The target was a DUF3299 domain-containing protein from Alphaproteobacteria.

Target sequence: MTPHPSRRAFMAFAAATLVPSAMPGRALASPYREITWQDLIPKGVPYGEIIGPGQIDAVNDTWVPEYDDNASKVNTRLDGKPVKLPGYIIPFDVTSDGVTSFMLVPYVGACIHTPPPPPNQLVFVTTEKPWPSESMWDAVWVSGRLSAKSMSTQIADVGYQIAAEKIEVYKWD

Starting minibinder sequence: DEDLFEELSKNPGMAAFFLTMMRLLKRSKRYLKENGNEKGEKILEKKIREFKEYFRKFLEELKKQ

Computed backbone of the complex, before any changes:
Amino acid sequence: MTPHPSRRAFMAFAAATLVPSAMPGRALASPYREITWQDLIPKGVPYGEIIGPGQIDAVNDTWVPEYDDNASKVNTRLDGKPVKLPGYIIPFDVTSDGVTSFMLVPYVGACIHTPPPPPNQLVFVTTEKPWPSESMWDAVWVSGRLSAKSMSTQIADVGYQIAAEKIEVYKWD
Amino acid sequence: DEDLFEELSKNPGMAAFFLTMMRLLKRSKRYLKENGNEKGEKILEKKIREFKEYFRKFLEELKKQ
């Protein structure tokens, strides 16, 4: 039997059951909606899968996967929304002051599957304030408005873009 | 490294993830090199090296399970 179930559980139960969902929308600590990499897959759409042998990319000594049609489907309900998403940085443009654009990719523990990230699991990020390039494997939170508009880059096709308004180190110690 | 490739052959999902991430890193390095961005290229050389080590350690931990 739990200690003090009638008094403490009753008071905590009444307060706990009402408070998390009853808060005004502006009581959040951040104006950005924290989203997950799964939120970037449209509802009812399976995770993009590799469906063929792909091709050897002899120029880069790598392999080019062949994805199904789900891999490029984007969640348009998030288009234009202020979001916050964690991931690892793969630099795209680097200046003397730091990284000014990069690919945000899921870290191994963040992916709901351990398979390769398809285009709807890749985000192209731009930032006006250069990010220091010394943080090698620090995961970051990227906060900004999400664009659910696919684009091609020299590195990969991506399903999403974020114009970063804030970048913070993700503490994982 | 031969140890890393051996472990990847036993886990196709992890192999596909590793190869895809390596492709992104190598393409970024090549892009930076072709644009004369020596600082960026050096950063990517380090990221590639550290990713291989990180992933090797990750696979070793899975092996213990």

All structures and binding effects described here were predicted by a model, and none should be taken as an experimental finding.

## Mutant 1: S28A+L32F

Scoring S28A+L32F suggested much poorer binding than that of the parent (the best design so far, here the starting one). In the parent's second helix, Ser28 hydrogen-bonded to the backbone of target Pro91 and lay against target Ile155, while Leu32 only grazed target Pro91, Phe92 and Val94. The mutant could not be placed reliably and was discarded. Loss of the serine hydroxyl or crowding by the new ring could have been responsible.

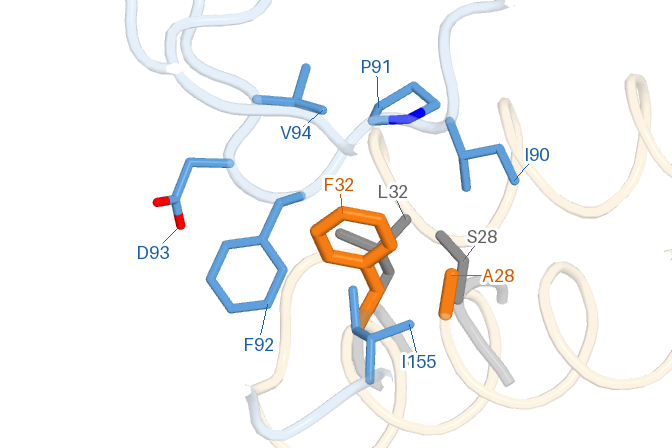
S28A and L32F near target Pro91, Phe92, Val94 and Ile155, with old side chains in gray, new ones in orange and target residues in blue. Each close-up shows one of several predicted models, with close polar atoms joined by dashes; some don't hold up in repeat predictions, and the text doesn't count them.

## Mutant 2: F17Y+K47M

For F17Y+K47M, the computed binding was much tighter. In helix 2, Phe17 had rested on target Val108 and the Thr114–Pro117 loop. Tyr17 kept most of that packing and added hydrogen bonds to the target backbone at Tyr107, Val108 and Gly109. In helix 3, Met47 lost the lysine's hydrogen bond to the target Met136 backbone but packed against target Pro91, Ser135 and Met136, a largely nonpolar patch that plausibly suited an uncharged chain. Binder Leu25 and Phe51 also gained contact with target Met136. The two contributions were not separated, and this mutant became the parent.

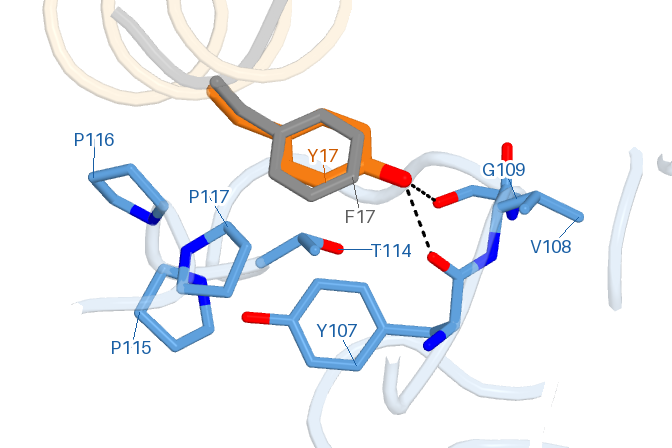
F17Y with target Tyr107–Gly109 and Thr114–Pro117.

## Mutant 3: L44F+F58L

Compared with the parent, L44F+F58L was predicted to be a far weaker binder. Both positions lay in helix 3, where Leu44 had contacted target Pro91 and Phe58 had covered target Ala110 and Cys111. No dependable complex emerged, and the parent was kept. A rigid ring at position 44 may have fitted poorly against the proline, although that replacement was not tested alone.

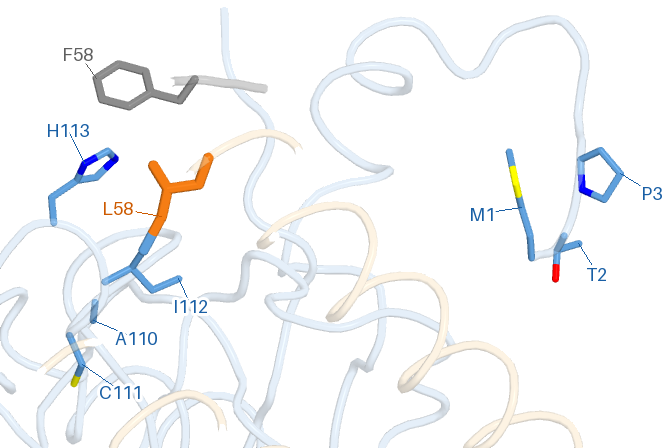
F58L with target Ala110, Cys111, Ile112 and His113.

## Mutant 4: G13I+L24K

Swapping in G13I+L24K gave a much weaker predicted binder, which was rejected. In helix 2 of the parent, Gly13 had only brushed target Thr114, whereas Leu24 sat among target Ile90, Leu122 and Ile155. The mutant's binding mode was unresolved. Burying a lysine charge in that hydrophobic cluster was probably costly, but the added bulk at position 13 could also have interfered.

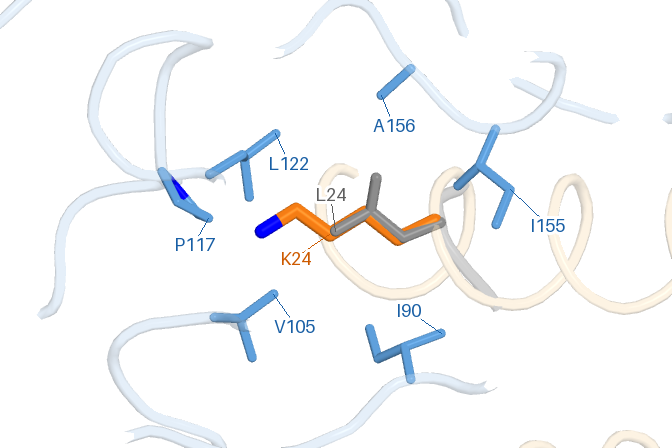
L24K with target Ile90, Val105, Leu122 and Ile155.

## Mutant 5: L19M+K46N

Introducing L19M+K46N left predicted binding about the same. Leu19 in helix 2 had packed against target Trp63. Met19 preserved this contact and added packing and a backbone hydrogen bond with target Thr62, while binder Leu24 lost touch with target Leu122. Position 46 in helix 3 hardly reached target Glu134 as either lysine or asparagine. Both hydrophobic side chains appeared to suit the tryptophan, and the parent was retained.

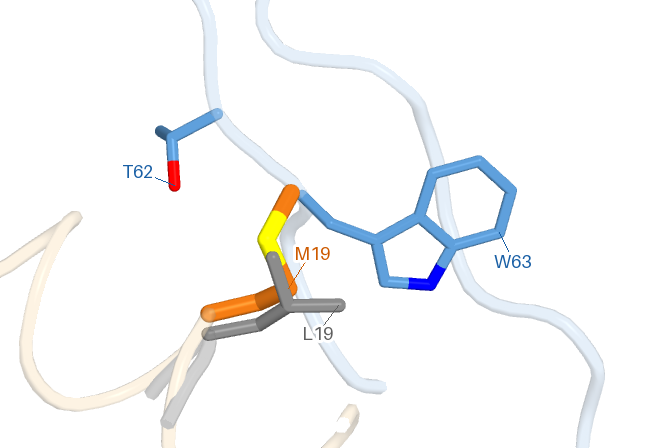
L19M with target Thr62 and Trp63.

## Mutant 6: T20V+Y31R

The pair T20V+Y31R, both in helix 2, plainly improved predicted affinity. Thr20 had lain against target Pro116 and Pro117, and Val20, similar in shape but nonpolar, lay against target Pro65 and Pro116. Tyr31 had simply packed on target Phe92 and Gln154. Arg31 kept those contacts and added a salt bridge to target Asp93 and hydrogen bonds to Gln154 and the Phe92 backbone. Better matching of both a nonpolar and an acidic site could explain the gain, though neither replacement was isolated. Both were carried forward in the new parent.

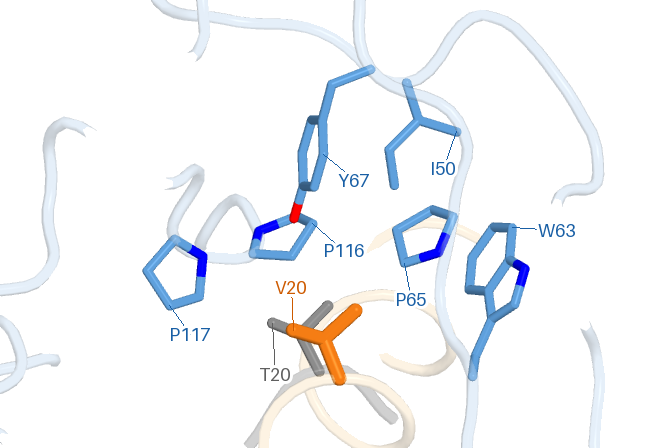
T20V with target Trp63, Pro65, Tyr67, Pro116 and Pro117.

## Mutant 7: L25Y+L62F

Evaluation of L25Y+L62F suggested much poorer binding. Leu25 in helix 2 had fitted against target Ile90 and Trp137, while Leu62 in helix 3 had made no consistent target contact. The model found no convincing placement for the mutant, which was dropped. Tyrosine may have been too large for the space at position 25, although an effect of Phe62 on the binder's own fold could not be excluded.

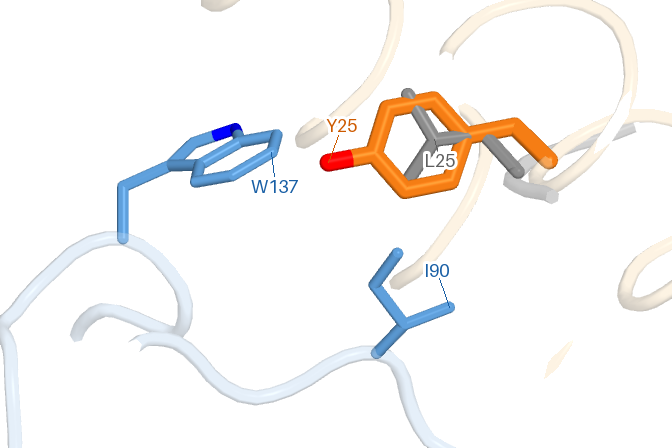
L25Y with target Ile90 and Trp137.

## Mutant 8: M14L+F58I

Computed binding for M14L+F58I was essentially unaltered. Met14 in helix 2 had touched target Ile112, and Phe58 had touched target Ala110 and Cys111. Neither shorter side chain maintained a target contact, and binder Tyr17 lost its packing with target Pro115 and Pro116. These contacts apparently contributed little, but the parent remained in place.

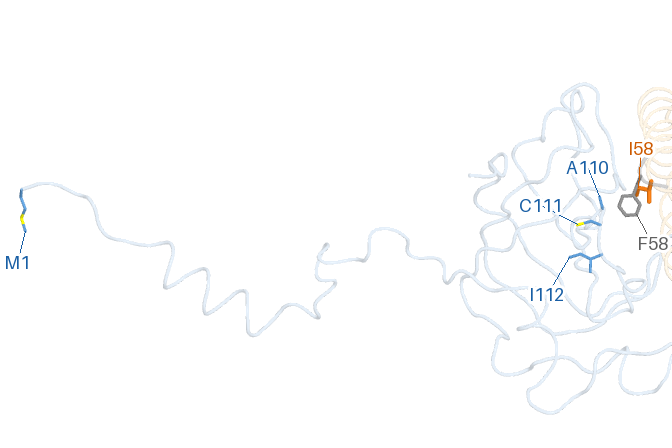
F58I with target Ala110, Cys111 and Ile112.

## Mutant 9: M14A+V20L

Relative to the parent, M14A+V20L was modelled as a far weaker binder and was not kept. No trustworthy complex was obtained. Because the contact between binder Met14 and target Ile112 had been dispensable in mutant 8, position 20 was the likelier cause. Leucine may have overfilled the space by target Pro65 and Pro116 that had accommodated valine, although alanine at 14 was not tested separately.

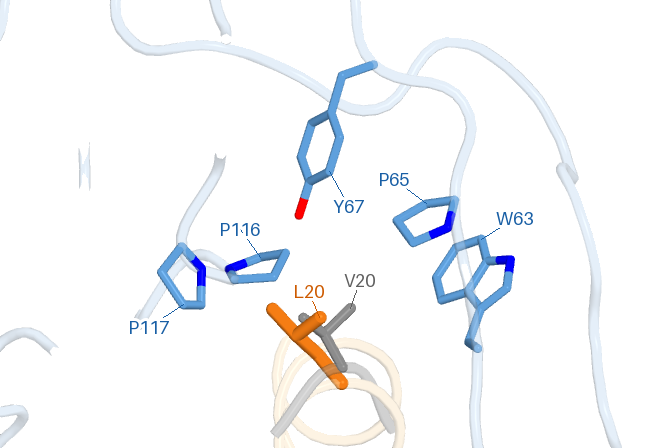
V20L with target Trp63, Pro65, Tyr67, Pro116 and Pro117.

## Mutant 10: K46E+F58I

With K46E+F58I swapped in, the design was expected to bind much like the parent, which was retained. Binder position 46 had no persistent target contact before or after the charge reversal. Ile58 again gave up the contacts with target Ala110 and Cys111, and binder Tyr17 again lost those with target Pro115 and Pro116. The result supported a peripheral role for both replaced positions.

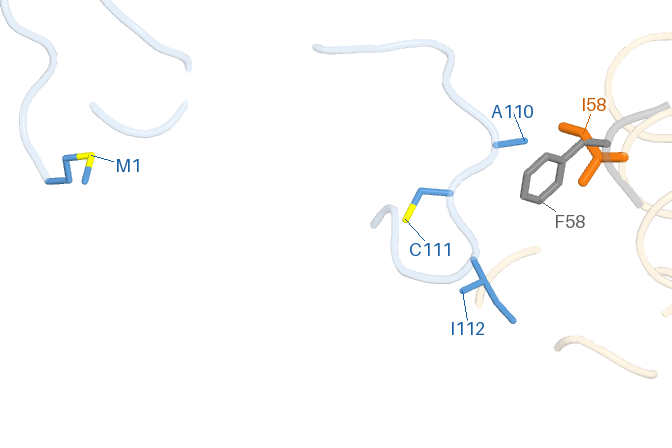
F58I with target Met1 and Ala110–Ile112.

## Mutant 11: M14Q+R23L

Introducing M14Q+R23L left predicted binding largely intact. Binder Gln14 exchanged the methionine's packing against target Ile112 for a hydrogen bond to its backbone. In helix 2, Leu23 kept the arginine's packing with target Thr62 and Val64 but lost its hydrogen bonds to the backbone of target Trp63 and Ile155. Nonpolar contact may have sufficed at position 23, or the two changes may have offset each other. Neither was adopted.

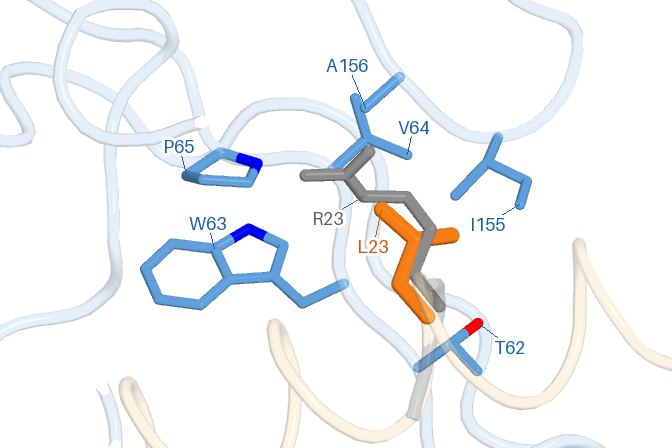
R23L with target Thr62–Pro65, Ile155 and Ala156.

## Mutant 12: Y17Q+L25W

The combination Y17Q+L25W sharply weakened predicted affinity and was rejected. It yielded no reliable binding mode. Glutamine removed the ring that binder Tyr17 had laid against target Val108 and Thr114–Pro117, and tryptophan added bulk where binder Leu25 had met target Ile90 and Trp137. Either could have been damaging, and the result agreed with mutant 7 in suggesting limited room at position 25.

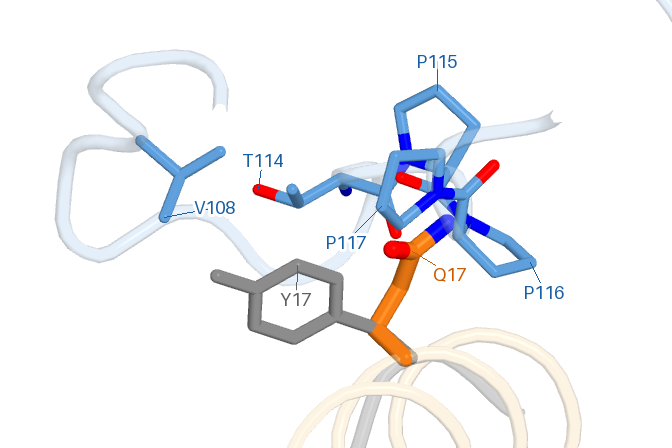
Y17Q with target Val108 and Thr114–Pro117.

## Mutant 13: F5K+S28W

Assessment of F5K+S28W suggested much poorer binding, so the parent was kept. Phe5 in helix 1 had packed against target Asp61, and Ser28 had bonded to the target Pro91 backbone. The mutant could not be positioned with confidence. Like alanine in mutant 1, tryptophan lacked the serine hydroxyl, and it probably also crowded target Ile155. Loss of the hydrophobic Phe5 may have contributed.

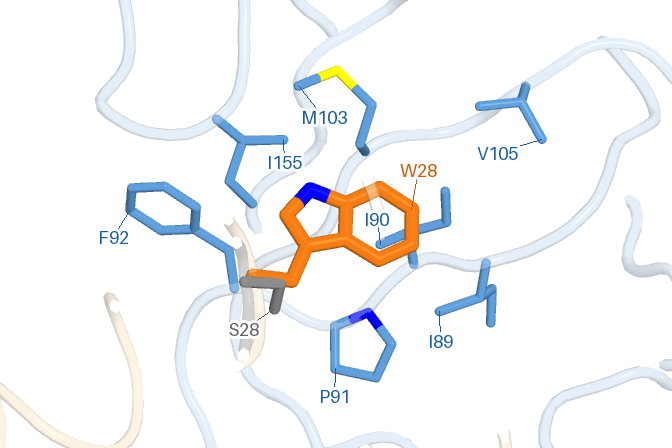
S28W with target Ile89–Phe92 and Ile155.

## Mutant 14: Y17F+F58V

For Y17F+F58V, the computed binding was much weaker, and the mutant was discarded. The binder adopted a different orientation. Its Phe17 contacted target Cys111, Ile112 and Ile155 instead of Val108 and Thr114–Pro117, and position 58 shifted from target Ala110 and Cys111 to Ile112 and His113. Since isoleucine had been tolerated at 58, the missing tyrosine hydroxyl was the more likely cause. However, the hydrogen bonds that Tyr17 made in mutant 2 were not evident in this parent, so the contacts did not fully explain the loss.

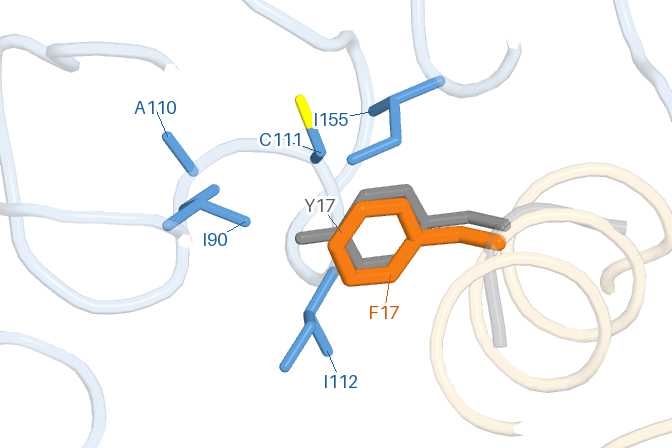
Y17F with target Ile90, Ala110, Cys111, Ile112 and Ile155.

## Mutant 15: R23M+F58V

Versus the parent, R23M+F58V was predicted to be about an equally good binder and was not adopted. Binder Met23 packed along target Thr62, Trp63 and Val64 without the arginine's hydrogen bonds, and Val58 made no lasting target contact. Binder Glu50 gained a hydrogen bond to target Ser135, while binder Lys39 lost one to the target Thr95 backbone. The tolerance of F58V here strengthened the inference that Y17F had caused the decline in mutant 14.

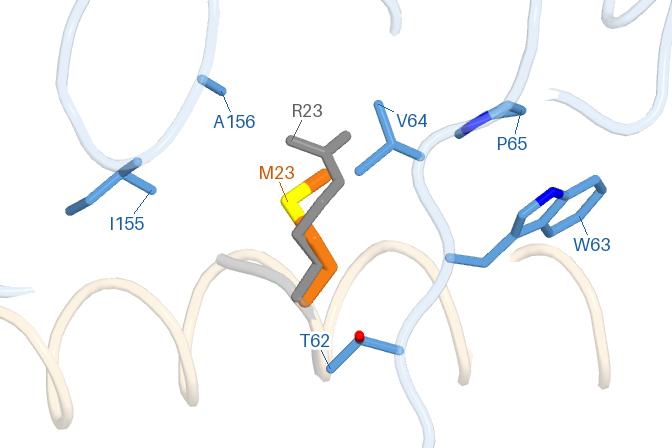
R23M with target Thr62–Pro65, Ile155 and Ala156.

## Mutant 16: M21F+L44A

Substituting M21F+L44A produced a far weaker predicted binder, which was not retained. Met21 in helix 2 had rested on target Pro117, and Leu44 on target Pro91. No credible complex was found. Phenylalanine may have been too rigid for the first site, or alanine too short for the second. Together with mutant 3, this hinted that position 44 needed a side chain of intermediate size.

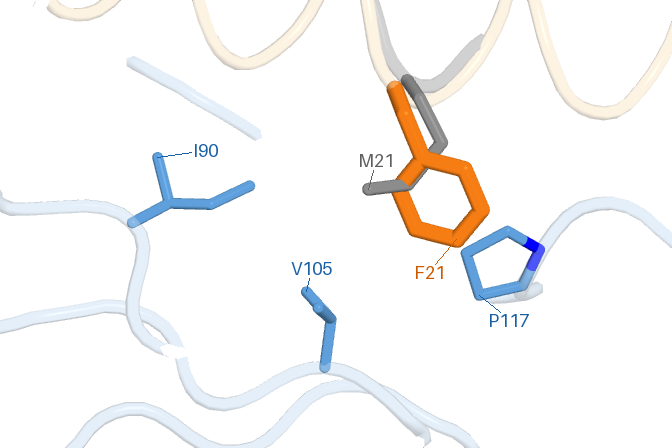
M21F with target Ile90, Val105 and Pro117.

## Mutant 17: Y17L+L44A

Introducing Y17L+L44A greatly lowered predicted binding, and the parent was kept. The mutant's position on the target was again uncertain. Binder Leu17 offered neither the ring nor the hydroxyl that tyrosine had presented to target Val108 and Thr114–Pro117, and Ala44 probably fell short of target Pro91. Since L44A had also been present in mutant 16, the loss could not be assigned to Y17L alone.

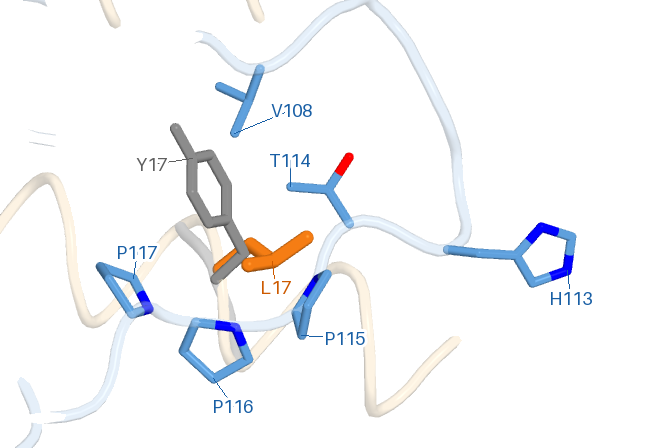
Y17L with target Val108 and His113–Pro117.

## Final design and interface preferences

The best design was mutant 6, which carried F17Y+T20V+Y31R+K47M. It had a confidently modelled interface and was predicted to bind far better than the starting design.

Final sequence: DEDLFEELSKNPGMAAYFLVMMRLLKRSKRRLKENGNEKGEKILEKMIREFKEYFRKFLEELKKQ

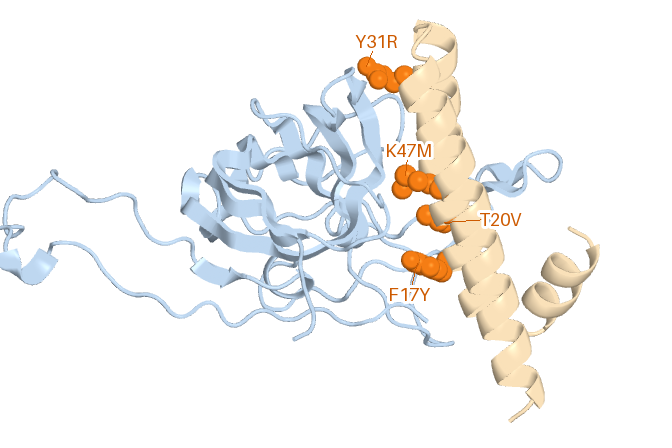
The final complex, with the target in pale blue, the binder in pale orange and side chains that differ from the start as orange spheres.

The predictions favored an interface centered on binder helix 2, although paired replacements left individual roles as inferences. Tyrosine was preferred at position 17, against target Val108 and the proline-rich loop, with a compact valine at 20 beside target Pro65 and Pro116. Medium-sized nonpolar residues suited positions 21, 24 and 25, facing target Pro117, Ile90, Ile155 and Trp137. Polar contacts came from binder Ser28, bonded to the target Pro91 backbone, and Arg31, paired with target Asp93. In helix 3, the predictions favored leucine at 44 and methionine at 47, covering target Pro91, Met136 and Trp137.

Binder positions 14, 19, 23, 46 and 58 each accepted alternatives with little change in predicted binding. The predictions disfavored designs that replaced Tyr17, Ser28 or Leu44, put a charge at 24, lengthened the side chain at 20, or placed aromatic rings at 21 or 25.